Engineer: The target is an Actinomycetes protein containing a putative catalytic core domain of the NTP pyrophosphohydrolase MazG. Its sequence is: MRQRPENRPPVWPTLAALVDWLNTANGSGERETSLRLLKLVEEAGEVASAYAGAVGQNPRKGRTHTYKDVADELCDVALTALVALHSFVPDPEGHFAARLAHVSARVGVQASTEETP

The starting binder is a nanobody: QVQLQESGGGLVQPGGSLRLSCAASGFTFSDYAMSWVRQAPGEGREWVSYILTDGDTTYYADSVKGRFTIARDNVKNTLYLLMDSLKSDDTAVYYCARLSQNPPNFHFRDLKFVWGQGTQVTVSS

The predicted pose of the binder on its target:
């Protein structure tokens, strides 16, 4: 019997549901927007801590983390940024795609088809 | 206590239709985005659909788009999945799901869902 690979949740619908949940619990005003931006700074700090732990920067403590922990923290930074993006634009997915297309065009990396209906 | 109870599963022929229900209790249903998730035998869980608290904003996996409709009734505290044009690949246990943690101090590693017991859907000729 052949097992299928684990399904991956769709990024933008999952983020929309998470943001809807956060807004329902906390509101979506200026204070909440500021806290979501501060969360991004916190997550970036956790990347640095995880990397220091993975390479054993403090020899008295040894290796307290793994490179998987670093990868997880990097993903949390990205997800936190995309959550915060929902506070600033009505179409976060479209905004991100346009930003990617802009960067891609500047460095000469293009998909074979660009769909802009 | 938070409870989610799915029903409406069964055996159906390809091309058939089913309506799944999820009765919710123990929390303020209208405050939560809700989801359907399915698991085929020997497989990981597969996201199917989300519906936001407004009852109008919906999302679907590509594999079910155009065939499945998610809906909610915030008065009856019930989540629905209307499934049309069923295929053998839709055979799975279907769960309704809700986020389990209050978000003000959430970390993604602490994010969890509350799941129901599931209802079996079998599409077979």
């Amino acid at each position: 019997m052949r097992q299928r690979p684990e399904n991956r949740p769709p990024v933008w619908p999952t983020l929309a549901a998470l943001v809807d949940w956060l807004n329902t619990a906390n509101g979506s005003g200026e204070r909440e927007t500021s806290l979501r931006l501060l969360k991004l700074v916190e997550e970036a700090g956790e990347v640095a801590s995880a990397y220091a732990g993975a390479v054993g920067q403090n020899p008295r403590k040894g290796r307290t983390h793994t490179y998987k922990d670093v990868a997880d923290e990097l993903c949390d930074v990205a997800l936190t940024a995309l959550v915060a993006l929902h506070s600033f634009v009505p179409d976060p997915e479209g905004h991100f795609a346009a930003r990617l297309a802009h960067v891609s065009a500047r460095v000469g990396v293009q998909a074979s088809t660009e769909e802009t209906p | 206590q938070v409870q989610l109870q799915e029903s409406g599963g069964g055996l159906v022929q390809p091309g058939g239709s089913l309506r799944l229900s999820c009765a919710a209790s123990g929390f303020t249903f209208s405050d939560y985005a809700m989801s359907w998730v399915r698991q085929a035998p020997g497989e990981g869980r597969e996201w199917v659909s989300y519906i936001l608290t407004d009852g109008d904003t919906t999302y679907y996996a590509d594999s079910v788009k155009g065939r499945f409709t998610i809906a909610r009734d915030n008065v009856k505290n019930t989540l629905y999945l209307l499934m049309d044009s069923l295929k053998s690949d839709d055979t799975a246990v279907y769960y309704c799901a809700r986020l389990s943690q209050n978000p003000p101090n959430f970390h993604f590693r602490d994010l969890k869902f509350v799941w129901g017991q599931g209802t079996q859907v079998t599409v077979s000729s």

What does the site look like?

Analyst: The structures and binding effects here are all computed, not measured. Numbering is sequential along each chain, with no antibody scheme.

The nanobody lies along a target helix that presents P13, A16, A17, D20, W21 and T24. Binder CDR2 and framework residue W47 cover the start of that helix, while CDR1 and CDR3 surround target W21. CDR3 also reaches neighbouring helices, meeting target K39, L79 and the acidic E73 and D76.

Engineer: The first trial is P104R in CDR3, where the proline only grazes target N26. What happens?

Analyst: Predicted binding is essentially unchanged, so the starting design remains the current lead. The arginine hydrogen-bonds to the backbone of target A25, and binder F108 gains contact with target V83. The new bond may only repay the cost of ordering a long side chain and displacing water.

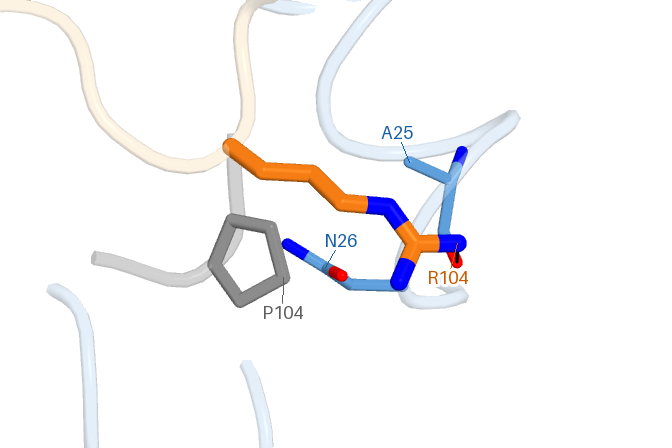
P104R beside target A25 and N26, with the old side chain gray, the new one orange and target residues blue. Only one of the repeated predictions is pictured each time, with dashes for its possible hydrogen bonds; some don't hold up in repeat predictions, and the text doesn't count them.

Engineer: In CDR1, D31 rests against target T24. What does D31R do?

Analyst: Computed binding stays about level, and the substitution is not kept. Arginine rests against T24 too, which suggests that charge matters little at this contact.

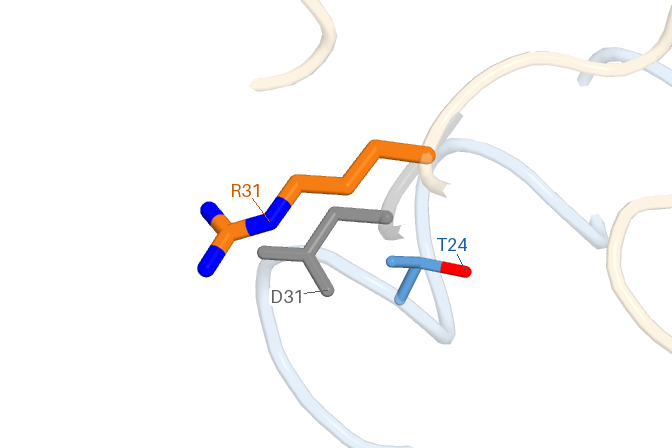
D31R beside target T24.

Engineer: T53 in CDR2 lies against target D20 and hydrogen-bonds to it through both backbone and side chain. How does T53P fare?

Analyst: Predicted binding is reduced. The variant has no reliable placement, so its contacts are unknown. Proline has neither a backbone NH nor a hydroxyl, and losing those donors to the aspartate is the likely cost.

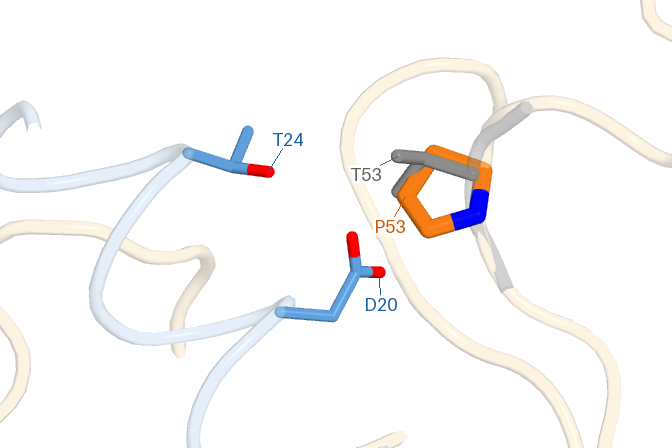
T53P laid onto the earlier design's pose, with target D20 and T24.

Engineer: What about D31L, putting a hydrophobic side chain where the aspartate meets target T24?

Analyst: It makes no real difference to predicted binding. Leucine keeps the contact with T24, so acidic, basic and hydrophobic side chains seem to serve about equally here.

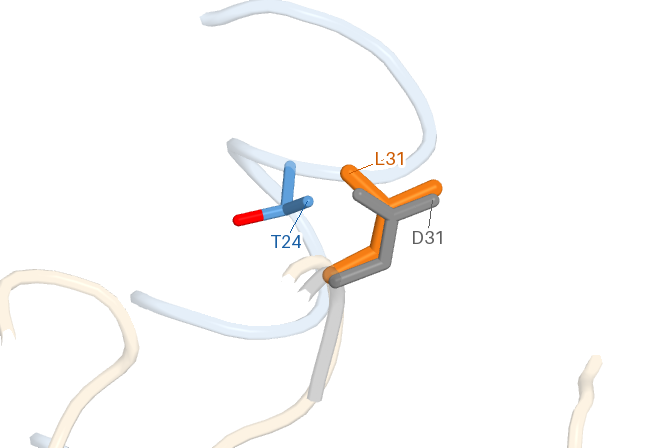
D31L next to target T24.

Engineer: S100 in CDR3 has no lasting contact with the target. What comes of S100G?

Analyst: Computed binding goes up sharply, and this becomes the current lead. The glycine itself only brushes target W21, but binder P104 now settles against target W21 and A25. Glycine frees space and allows backbone angles that serine disfavors, so it probably lets the loop fit the helix better. A residue can shape an interface while hardly touching it.

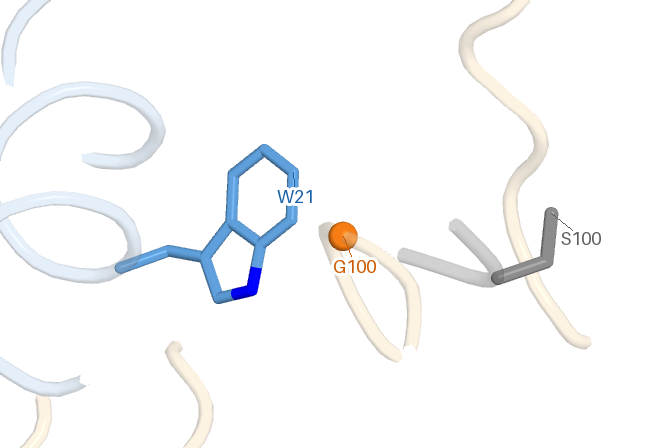
S100G near target W21, with the old binder laid onto the new pose.

Engineer: With S100G carried forward, the next trial is D56R in CDR2. That aspartate makes no consistent target contact.

Analyst: Predicted binding is about the same, and the lead stands. Arginine finds no steady partner either. Elsewhere, binder Y50 gains contact with target P10, while binder H107 loses a hydrogen bond to target E43 and binder L111 leaves target W21. Those shifts may be minor or may offset each other.

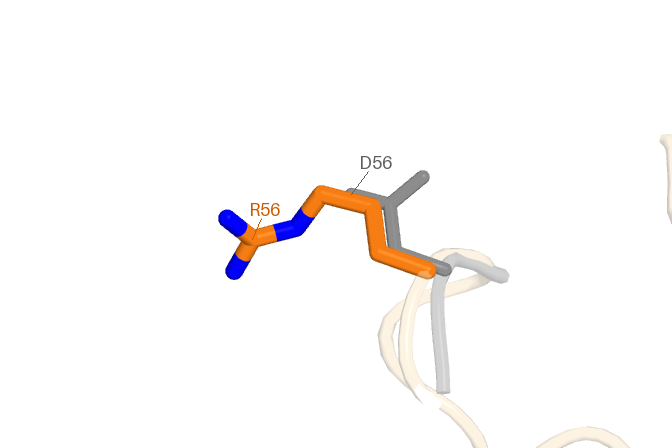
D56R, with no target residue close enough to draw.

Engineer: Q101 in CDR3 leans on target W21 and also makes a backbone hydrogen bond to it. What does Q101G give?

Analyst: Computed binding holds roughly steady, so the lead keeps its glutamine. Glycine gives up the packing but preserves the backbone bond, suggesting that this side chain adds little on balance.

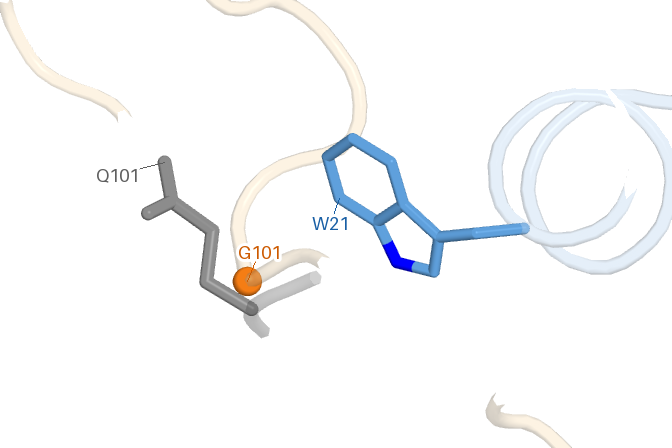
Q101G beside target W21.

Engineer: F108 in CDR3 sits among target L18, L79 and V83. And F108Q?

Analyst: Predicted binding is greatly reduced, and no dependable arrangement of the complex emerges. Those target residues form a hydrophobic patch spanning separate helices. Glutamine's polar amide is probably a poor replacement for a broad nonpolar ring there, since burying it costs hydrogen bonds to water.

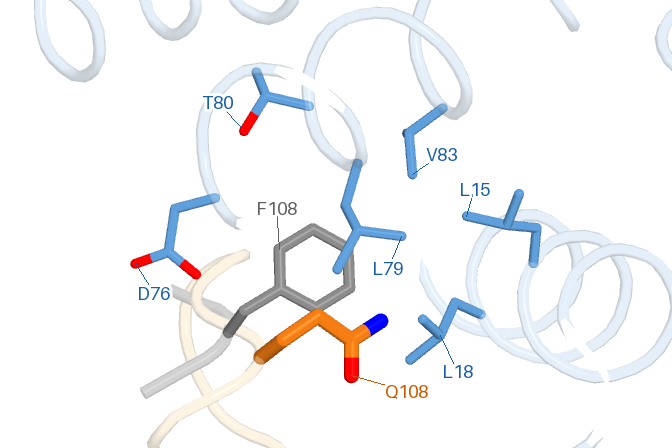
F108Q among target L15, L18, D76, L79, T80 and V83.

Engineer: In the current lead, binder P104 lies against target W21 and A25. How does P104M compare?

Analyst: Computed binding goes down. Methionine makes no stable target contact. Binder P103 takes over the contacts with W21 and A25, and binder R45 gains a backbone hydrogen bond with target N7, but these apparently fail to compensate. The compact, rigid proline may suit the loop's fit after S100G. The neutral P104R came before that substitution, when position 104 was scarcely engaged.

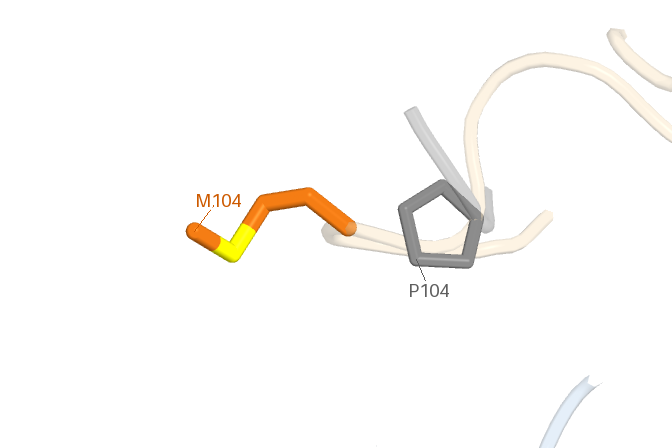
P104M, with the old binder laid onto the new pose and no target residue near enough to draw.

Engineer: T53P comes up again, now alongside S100G. The threonine still touches and hydrogen-bonds to target D20.

Analyst: This time predicted binding is reduced by a large margin, again without a trustworthy pose. A loss in both backgrounds supports the inference that target D20 needs hydrogen-bond donors here, though proline could also distort CDR2.

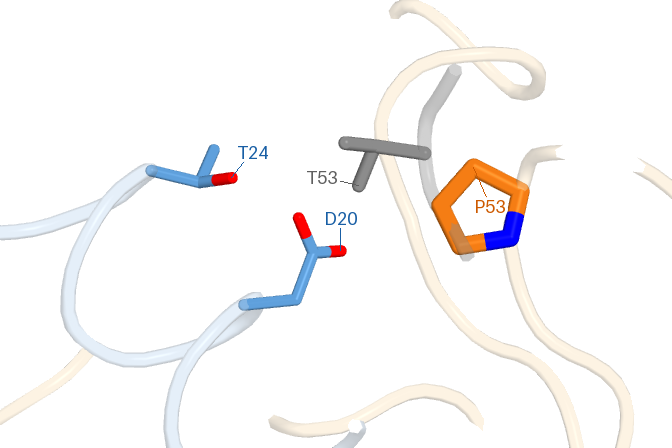
T53P beside target D20 and T24.

Engineer: Y59 in CDR2 covers target P13 and A16. What is the result of Y59H?

Analyst: Computed binding drops steeply, and the variant cannot be placed with confidence. Aromatic faces often stack well on proline rings. Histidine is aromatic, but it is smaller and more polar, so it may cover this nonpolar spot poorly.

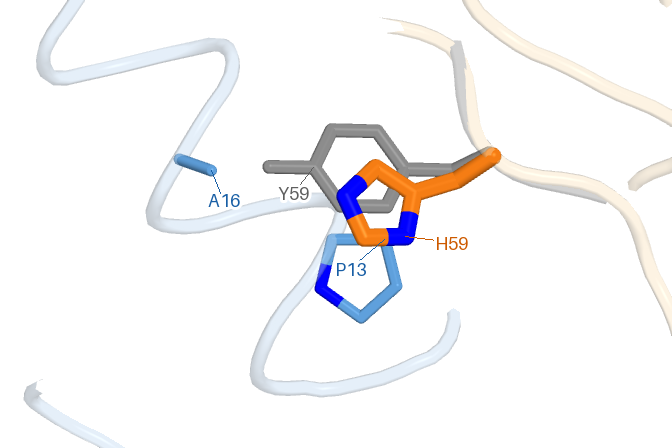
Y59H laid onto the earlier design's pose, with target P13 and A16.

Engineer: And Y59I, replacing the same tyrosine over target P13 and A16 with an aliphatic residue?

Analyst: Predicted binding is again much reduced, with the new contacts uncertain. Hydrophobicity alone seems insufficient, perhaps because branched isoleucine lacks the tyrosine's reach and flat face.

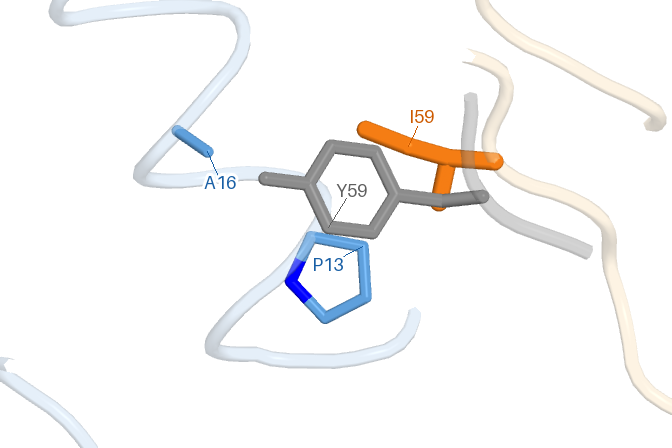
Y59I near target P13 and A16.

Engineer: Y59S swaps the ring on target P13 and A16 for a short side chain with a hydroxyl. How does that do?

Analyst: Computed binding goes far down, leaving no reliable structure to inspect, and tyrosine stays. A smaller ring, an aliphatic group and a small alcohol all fall short, which points to the large aromatic surface as the useful feature.

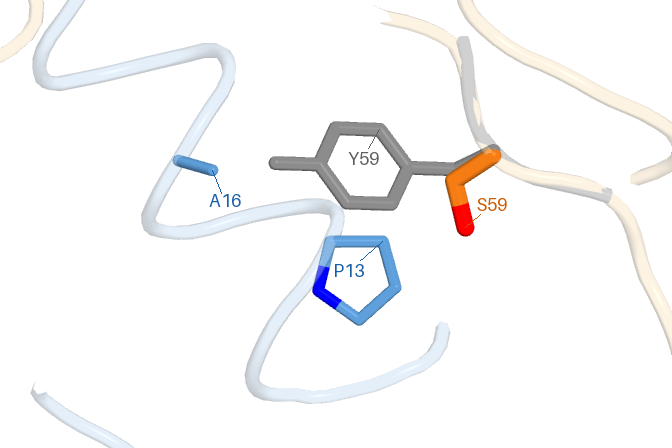
Y59S laid onto the earlier design's pose, beside target P13 and A16.

Engineer: Back in CDR1, D31 still touches target T24. What happens with D31G?

Analyst: Predicted binding is improved, making D31G+S100G the current lead. Glycine only skims target W21 and T24, so the contacts do not explain the gain. Arginine and leucine were neutral, albeit before S100G, so simply removing the negative charge is an unlikely cause. Backbone freedom or the absence of a side chain may be what helps.

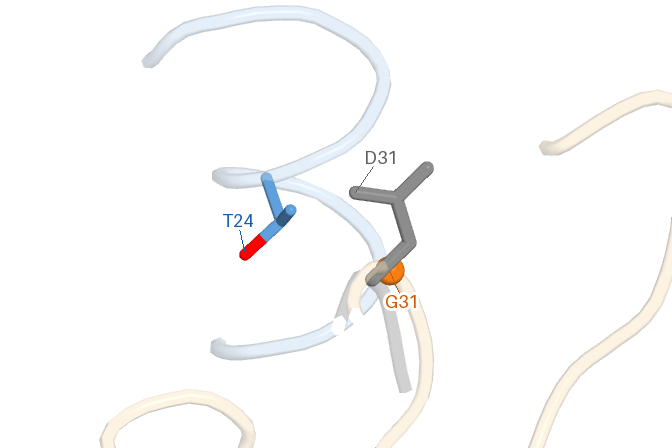
D31G beside target T24.

Engineer: Nearby, binder A33 sits against target A17. What does A33P do?

Analyst: Computed binding goes up, and the current lead becomes D31G+A33P+S100G. Proline keeps the contact with A17 and also reaches target W21. Binder R45 gains a backbone hydrogen bond to target N7, while binder F108 loses touch with target V83. The proline ring plausibly fills nonpolar space between A17 and W21, a helical turn apart. Unlike T53, the alanine has no hydrogen bond to the target for proline to remove.

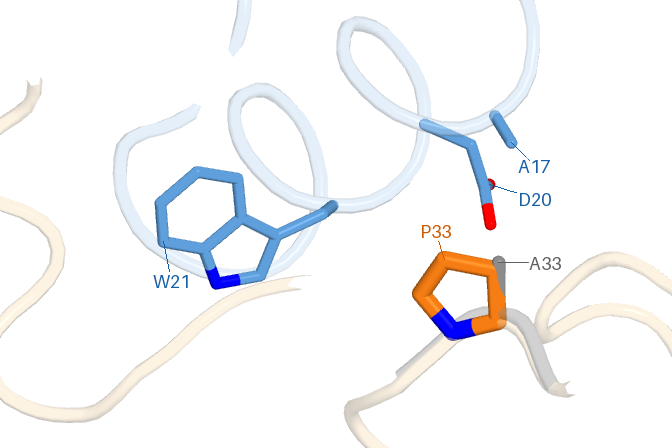
A33P with target A17, D20 and W21.

Engineer: Binder F108 now contacts target L18, D76 and L79. How does F108H fare?

Analyst: Predicted binding is reduced, so phenylalanine stays. Histidine touches D76 and hydrogen-bonds to it, but loses both leucines. Binder F106 also loses its contact with target W21 and its backbone bond to target K39, and binder H107 loses its bond to target E43. As with glutamine, a more polar side chain seems unable to replace the hydrophobic packing, which may also steady the neighbouring loop residues.

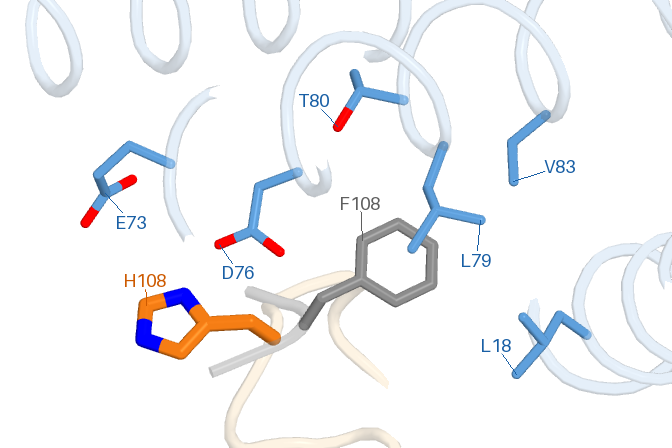
F108H among target L18, E73, D76, L79, T80 and V83.

Engineer: N102 in CDR3 has no persistent target contact. What about N102D?

Analyst: Computed binding is effectively unchanged, and the substitution is not carried forward. Aspartate likewise has no steady partner, and binder E46 loses contact with target N7 at no evident cost. The added charge probably sits too far from the target to matter.

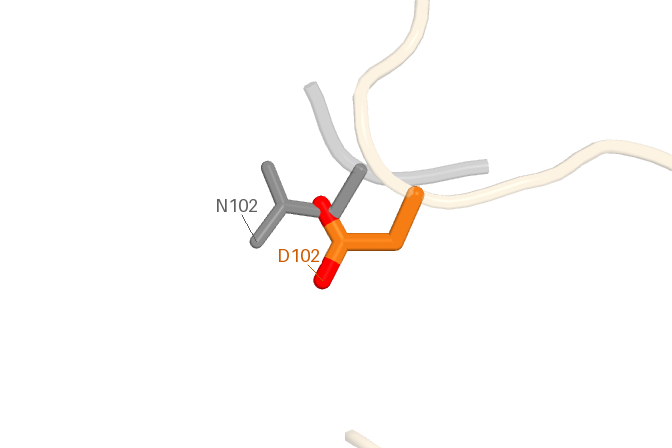
N102D, with no target residue within drawing range.

Engineer: Which design is best overall?

Analyst: D31G+A33P+S100G, which has a confidently modelled interface and greatly improved predicted binding over the start. Its sequence is: QVQLQESGGGLVQPGGSLRLSCAASGFTFSGYPMSWVRQAPGEGREWVSYILTDGDTTYYADSVKGRFTIARDNVKNTLYLLMDSLKSDDTAVYYCARLGQNPPNFHFRDLKFVWGQGTQVTVSS

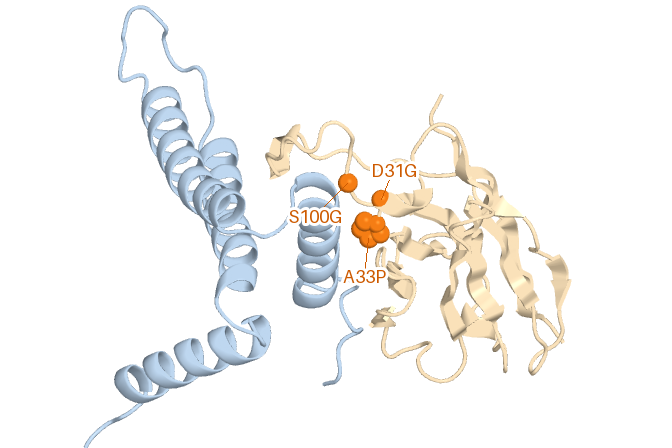
The whole final complex, with the target pale blue, the binder pale orange and the side chains that differ from the start as orange spheres.

Engineer: So what does this target want from a binder?

Analyst: The predictions favor large aromatic side chains on its nonpolar patches: binder Y59 over target P13 and A16, and binder F108 against target L18 and L79. They also favor hydrogen-bond donors facing target D20, as binder T53 provides.

Around target W21, they favor compact residues that appear to help the loops fit, namely glycine at binder positions 31 and 100 and proline at 33 and 104. Binder F106 and L111 add packing on target L18 and W21, and binder R109 forms salt bridges with target E46 and E73, though no trial tests those binder residues directly.

The charge changes tried at binder positions 31, 56 and 102 bring no predicted gain. The substitutions to avoid, by these predictions, are proline at 53, smaller or nonaromatic residues at 59, polar residues at 108, and methionine at 104 once the proline there sits against the helix.